Fitting an antibody to the surface of SpoVG

The antibody fragment described here covers a patch of the bacterial putative septation protein SpoVG made of beta strands and a neighbouring helix. The strands display aromatic rings among charged side chains, while the helix offers lysine, arginine and glutamate. Every structure and binding effect below comes from computation, with none measured in the lab.

The target sequence is: MEITDVRIYLRDNEKLKAFVTVTFDDDFVVRGMKVIDGNKGRFVAMPSRRRNDGTFQDIAHPINNDMREYIEEKVFKAYDEAVEKRKEELESETAAGPTAAEDAEEEEETEGIEETE

The starting antibody Fv is: VH: QVQLQQSGPRLVRPSQTLSLTCAISGDSISSSGYLWSWIRQSPSRGLEWLGRTFVDFGDFNDYAVSVKSRITVNPDTSRNQFTLQLNSVTPEDTALYYCARRIEHTDTLDIWGQGTLVTVSS VL: QSALTQPASVSGSPGQSITISCTGTSSVIENPKYFSWYQQHPDKAPKVLLYEVSKRASGVSSRFSGSKSGNTASLTISGLQAEDQADYHCSSIGYGDLIVFGGGTKLTVL

Backbone model:
Amino acid sequence: MEITDVRIYLRDNEKLKAFVTVTFDDDFVVRGMKVIDGNKGRFVAMPSRRRNDGTFQDIAHPINNDMREYIEEKVFKAYDEAVEKRKEELESETAAGPTAAEDAEEEEETEGIEETE
Amino acid sequence: QVQLQQSGPRLVRPSQTLSLTCAISGDSISSSGYLWSWIRQSPSRGLEWLGRTFVDFGDFNDYAVSVKSRITVNPDTSRNQFTLQLNSVTPEDTALYYCARRIEHTDTLDIWGQGTLVTVSS
Amino acid sequence: QSALTQPASVSGSPGQSITISCTGTSSVIENPKYFSWYQQHPDKAPKVLLYEVSKRASGVSSRFSGSKSGNTASLTISGLQAEDQADYHCSSIGYGDLIVFGGGTKLTVL
């Protein structure tokens, strides 16, 4: 079973860094994985549902460490690339943005804040 | 058959808010695997993606950097529609506005609304 | 100022093959997973032609084909027909959710 695509949806949040959709063998999609910045470092949370008692149960998960490590490797690689890509796009926008005097009163509200596009 | 029907004013004054609605028929806004997007088109900028809403797994939105300080896209699951609000408009926001369905796994805009020409003028 | 650059216009005669190019930065175009082409007839919304560089959307004629070499993708239309006269847009997305369109190419069939 091979990961053939990883889709990253970045979040501006201290702990929940991204939602993740993973495609296996170009045939099967698992949605609702997450990149979490936890107290002991970052990890990939599996999609889950809320139980009646308020706890969460994974609805899809790896069954061995090799698969868990494989999923984390692919997701973190894609996550790091997405963060770098957003930085580059923000730098490109700001480098091309302000020409003197055209919008002297306009704040660059997007400066320092970036959403994935 | 899935269709997107747009509505909203065609003339907006500068500094006001542009508001458009996209009503979905033949499918649910909550269906898995889709994102619901706004795009605009003008002679000077061509096609320009503005943003989208993502209903699955909690509500979160993403917007083009060029407009993210002024834009909001909201789903309305009870009415099966989503909206665009663009604040503080200028004549440069004059364009043909489209809503569209985006297929997540192919990243294609496969169904488009009919388009709404919005003029920002005094 | 699009990160994807297309020629403004291309022309051809019925029965010929024509190619429309789309050139981008490596961060926008080297990842073919998210690269698509759209066709737009006058006064109509765009419709998807190709995705993932070369995969045809449902119902699209095999006369439309796509390829990529380096930072340039190409849409080729073989056996050119009058109804192919339209605007053609390339699009891509990087990591994250940004969609970028090329400036569009007007195809004239002479």

Antibody residues carry the label VH or VL and are numbered sequentially along each chain. Unlabelled residues belong to the target. Each variant is made from, and compared with, the best design so far, called the working design.

Problem: What does VL S27W, a much larger side chain in CDR-L1, do?

Solution: It is predicted to be neutral and is not kept. The serine makes a backbone hydrogen bond with K85 on the target helix. In a shifted pose, the tryptophan rests against E89 instead, apparently an even trade.

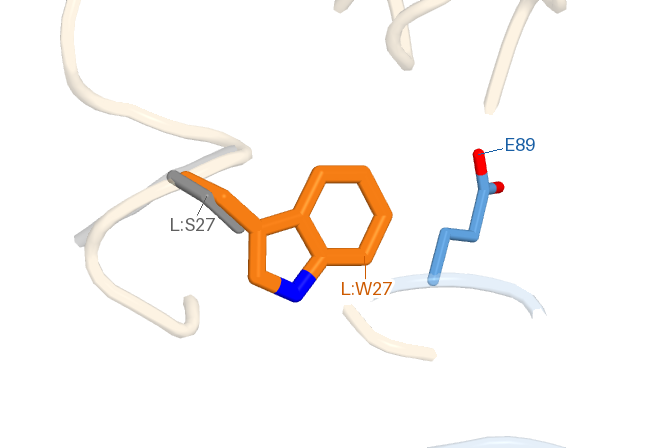
VL S27W near target E89, with the old side chain in gray, the new one in orange and the target in blue. In every panel, a dashed line is a polar contact in that particular model; the text counts only contacts that most of the models share.

Problem: How does VH D56L + VH T106G + VH D107Y fare?

Solution: Computed binding goes down sharply. VH D56 forms a salt bridge with R31 and VH D107 with R7, while VH T106 has no stable partner. The variant cannot be placed reliably on the target. Losing the acids that face these arginines is a likely cause, though the changes are not separated here.

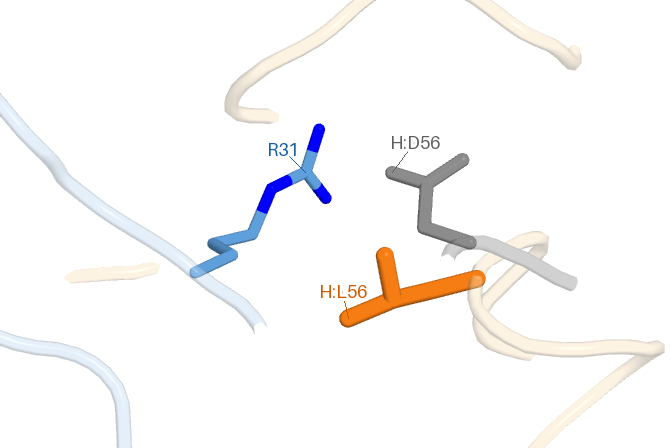
VH D56L beside target R31.

Problem: What happens when VH R102E reverses a charge in CDR-H3?

Solution: The change is predicted to be strongly deleterious. VH R102 lies close to R7, another positive charge, so glutamate looks like a natural partner. Yet no dependable pose emerges. The contacts do not explain this; perhaps the arginine helps shape its own loop.

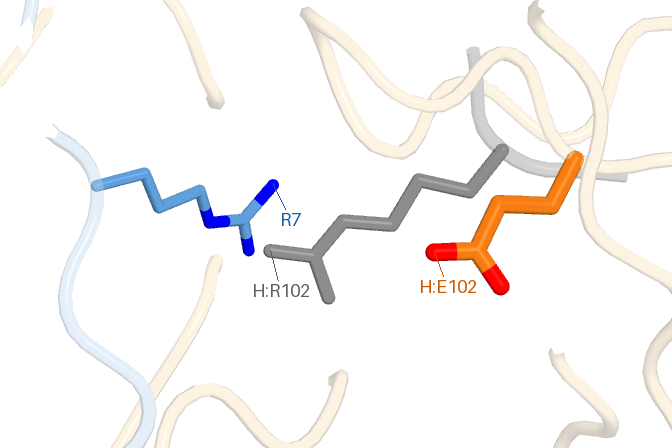
VH R102E beside target R7.

Problem: What is the effect of VH F54E + VH E104M + VL L98Y?

Solution: The variant scores far below the working design, and its placement is uncertain. VH F54 originally lies against Y9, and VL L98 only grazes E89. VH E104 hydrogen bonds to Y9 and T21 and pairs with the charge of R31. Methionine cannot reproduce that polar network, which may account for part of the loss.

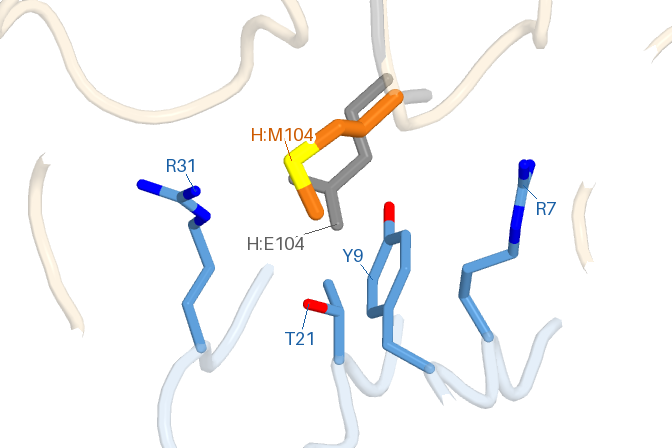
VH E104M among target R7, Y9, T21 and R31.

Problem: Where does VL V28D + VL G96L + VL D97V rank?

Solution: It scores about level, so the working design stays. As the pose shifts, VL L96 reaches L10, and VL V97 adds R7 to the existing Y9 contact. However, VL D28 sits near the like-charged E89, and packing is lost elsewhere, including that of VH F54 on Y9. Gains and losses plausibly cancel.

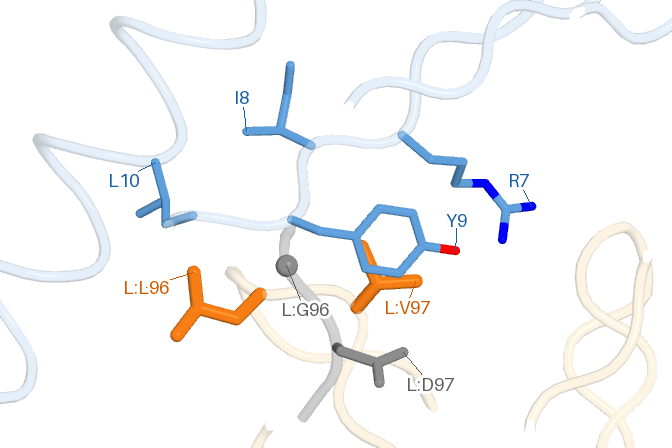
VL G96L + VL D97V with target R7, I8, Y9 and L10.

Problem: What comes of VH F54M + VH R102E + VH E104L?

Solution: The modelled interaction gets much weaker, with no trustworthy pose. The variant removes the ring facing Y9 and the acid linking Y9, T21 and R31. Since VH R102E is very damaging alone, the cost of its companions cannot be read from this result.

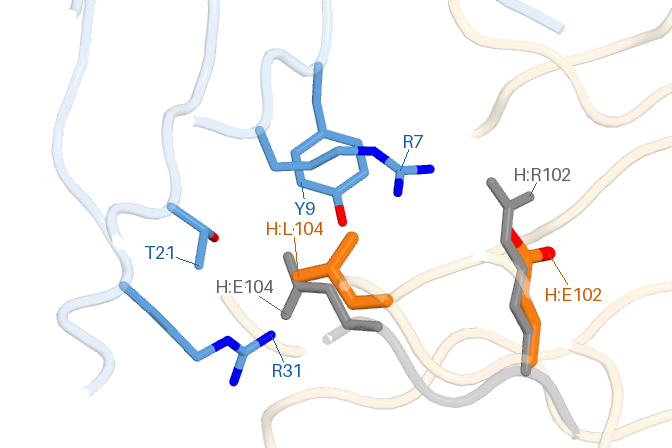
VH R102E + VH E104L with target R7, Y9, T21 and R31.

Problem: How does the interface respond to VH N61H + VH R102N + VL K33H?

Solution: Computed binding drops steeply, and the new contacts cannot be assigned. Beforehand, VH N61 has no consistent contact and VL K33 leans on D5. Taking away the positive charge beside R7 again accompanies a loss, this time with an uncharged replacement, although the histidines could also be responsible.

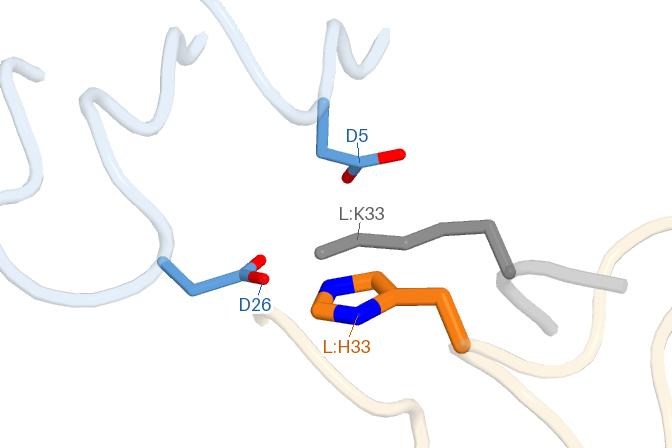
VL K33H near target D5 and D26.

Problem: What does VH D56E + VL D97F + VL L98R do?

Solution: It is predicted to be beneficial and becomes the working design. The antibody adopts a different pose, in which the longer VH E56 retains the salt bridge to R31. VL F97 lies against R7, where the aspartate lay against Y9. VL R98 forms a salt bridge with E89, which the leucine scarcely reached. Matching that acid on the helix is an appealing explanation, but the credit belongs to the set.

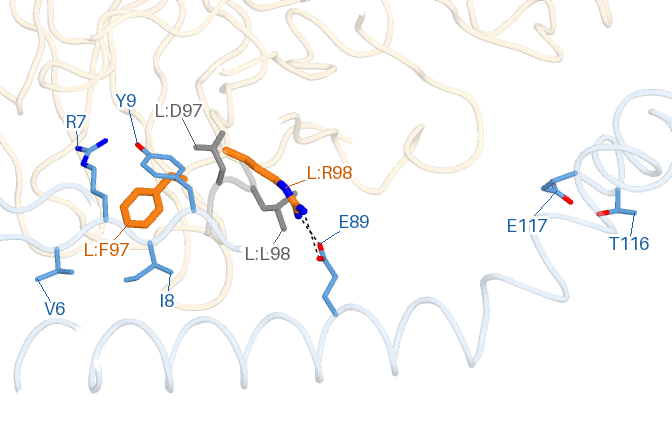
VL D97F + VL L98R with target residues including R7, Y9 and E89.

Problem: How does VH F57W + VH D107F + VL E30R compare?

Solution: It scores below the new working design. The pose shifts, and VH W57 touches Y9 and F19 where phenylalanine touched F19 and G32. VL R30 loses the glutamate's faint contact with K85. VH F107 still meets R7 but cannot form a salt bridge, and a new one from VH E104 to R7 apparently does not offset the losses.

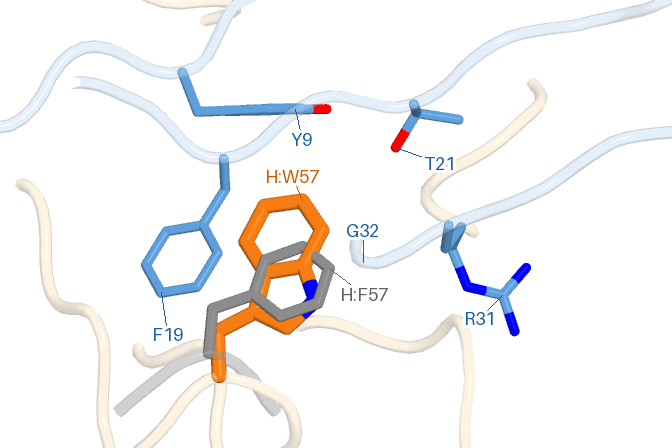
VH F57W with target residues including Y9, F19 and G32.

Problem: What follows from VH G33W + VH F60Y + VL K33N?

Solution: Computed binding goes down. Despite its bulk, VH W33 only brushes R31, as glycine did. VH Y60 keeps Y9 but exchanges R11 for L10, and VL N33 gives up slight contacts with T4 and D26. The shifted pose also separates VH E104 from T21, and that lost hydrogen bond may contribute.

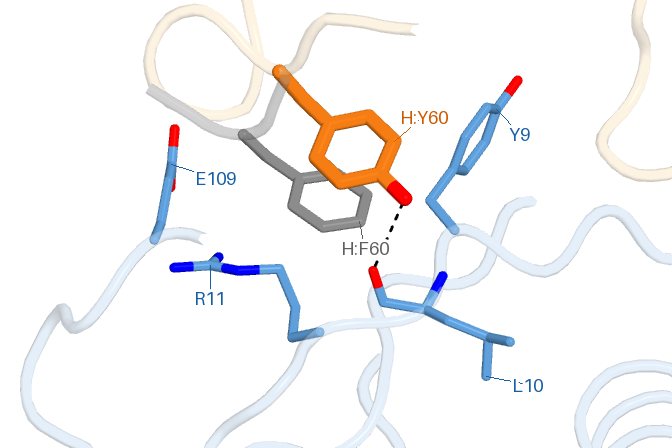
VH F60Y near target Y9, L10 and R11.

Problem: What does VH D107Y do on its own?

Solution: It is predicted to be highly deleterious. Tyrosine removes the salt bridge to R7, and the antibody no longer finds a well-defined position. Together with the earlier variants carrying a ring here, this suggests that the site needs the charge or compact size of aspartate.

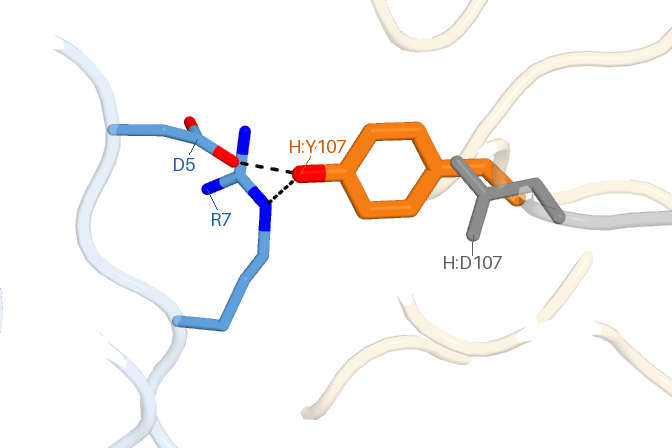
VH D107Y near target D5 and R7.

Problem: Where does VH F54D + VH E104G + VL R98K land?

Solution: It scores far below the working design and yields no reliable pose. Lysine could in principle preserve the pairing with E89. The likelier causes are the missing ring against Y9 and the glycine, which has no side chain to hydrogen bond with Y9 and T21.

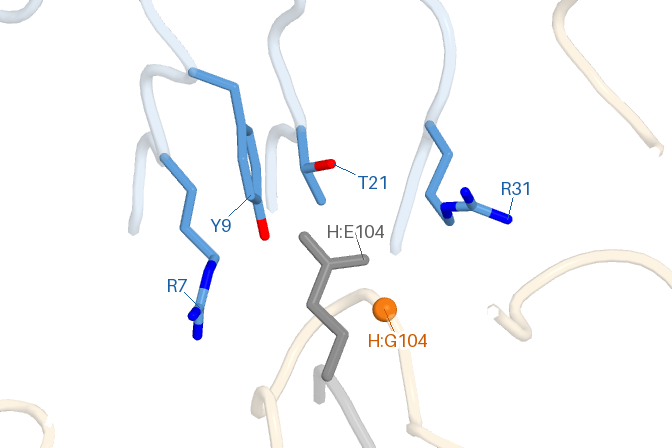
VH E104G among target R7, Y9, T21 and R31.

Problem: What happens when VH F60I replaces a ring with a branched side chain?

Solution: The modelled interaction gets stronger, and the change is carried forward. In CDR-H2, isoleucine keeps the contacts with Y9 and R11 and also reaches F19, so its shape probably fits this partly aromatic patch better. Elsewhere, VL Y34 gains packing against D5, while VL Y95 loses it against E89.

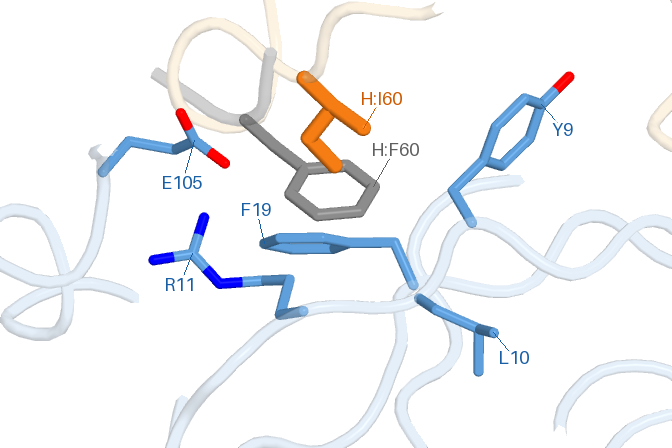
VH F60I with target residues including Y9, R11 and F19.

Problem: How does VH F57D + VH N61Y + VL Y95L perform?

Solution: Computed binding falls a long way. VH D57 keeps F19 but loses G32, and putting a charge against a hydrophobic ring is probably costly. VL L95 touches K85 and E89 but lacks the tyrosine's hydrogen bond to the R86 backbone. VH Y61 gains contact with L10 and R86, yet in the shifted pose VH F54 and VH E104 stop packing against Y9, and VH K68 loses its salt bridge to E89.

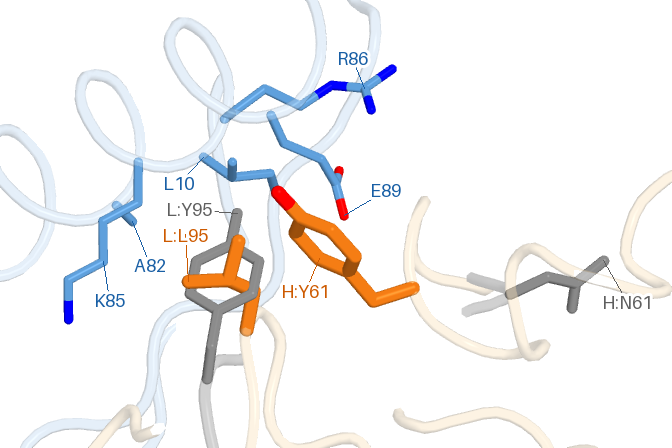
VH N61Y + VL Y95L with target L10, K85, R86 and E89.

Problem: What is the result of VH E104R + VL K33A + VL Y34E?

Solution: The modelled interaction becomes far weaker, leaving the pose unresolved. In the working design, VH E104 pairs with R31, VL K33 pairs with D26, and VL Y34 hydrogen bonds to D5. The changes would put a positive charge by R31, remove the partner of D26 and set an acid by D5, so each could contribute.

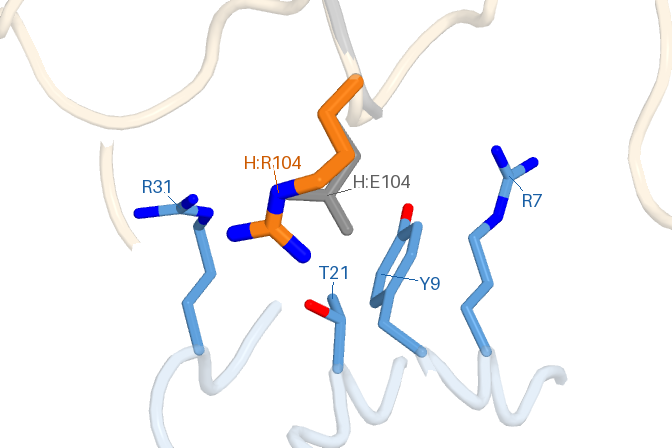
VH E104R among target R7, Y9, T21 and R31.

Problem: What does VL G96N do in CDR-L3?

Solution: Computed binding is essentially unchanged, and the working design stands. Glycine has no lasting contact here, and asparagine only skims I8, seemingly too lightly to matter.

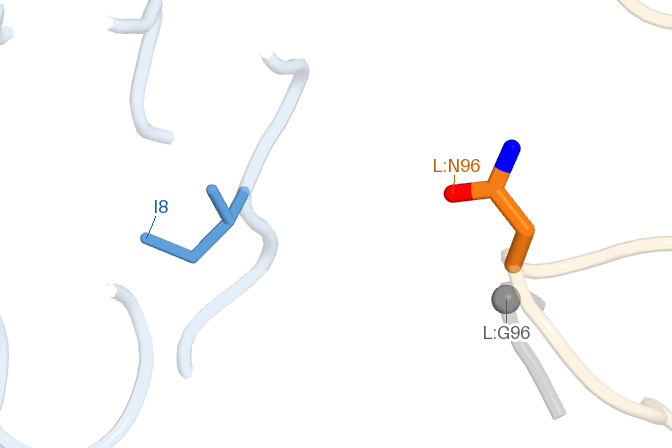
VL G96N beside target I8.

Problem: How does VL Y95W + VL G96N + VL F97Q fare?

Solution: Computed binding goes up, and all three changes are kept. VL W95 gives up the hydrogen bond to the R86 backbone but spreads across K85, R86 and E89, whose long side chains can support a broad ring. VL Q97 maintains the contact with R7, and VL N96 again just skims I8. Because VL G96N is neutral alone, the gain probably comes from one or both of the others.

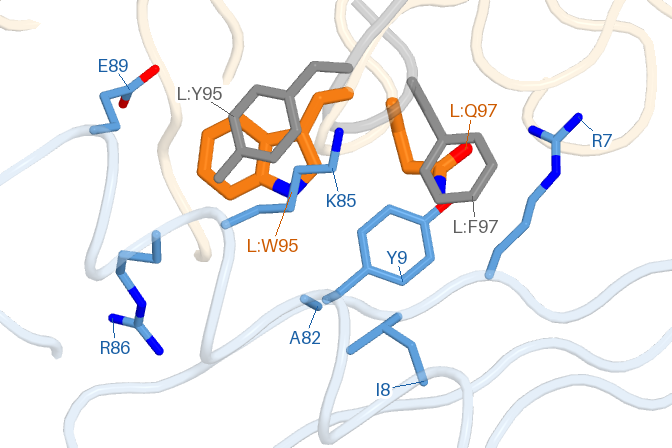
VL Y95W + VL F97Q with target residues including R7, K85, R86 and E89.

This variant is the best of the series, with predicted binding far above the start and a confidently modelled interface. It carries VH D56E + VH F60I + VL Y95W + VL G96N + VL D97Q + VL L98R.

Its sequence is: VH: QVQLQQSGPRLVRPSQTLSLTCAISGDSISSSGYLWSWIRQSPSRGLEWLGRTFVEFGDINDYAVSVKSRITVNPDTSRNQFTLQLNSVTPEDTALYYCARRIEHTDTLDIWGQGTLVTVSS VL: QSALTQPASVSGSPGQSITISCTGTSSVIENPKYFSWYQQHPDKAPKVLLYEVSKRASGVSSRFSGSKSGNTASLTISGLQAEDQADYHCSSIGWNQRIVFGGGTKLTVL

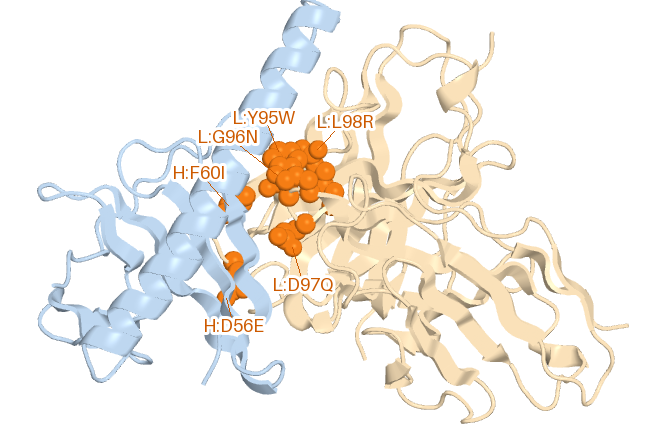
The whole final complex, with the target in pale blue, the antibody in pale orange and side chains that differ from the start as orange spheres.

On the target's strands, the predictions favor acids facing the arginines: VH D107 at R7, and VH E56 and VH E104 at R31, with VH E104 also hydrogen bonding to Y9 and T21. Around Y9 and F19 they favor hydrophobic side chains, namely VH F54, VH F57 and the branched VH I60. Of these, only VH D107 and VH I60 are supported by single changes.

Along the helix, the favored design sets the broad ring of VL W95 beside positive charges, with VL R98 meeting E89 and the framework residue VH K68 meeting E89 and E93. Elsewhere, VL K33 and VL Y34 supply polar partners for D26 and D5, while VL positions 27, 96 and 97 appear tolerant. The predictions argue against swapping the interface acids for hydrophobic or basic residues, placing acids where VH F54 and VH F57 meet the target's rings, and replacing VH R102 merely because it sits near a like charge.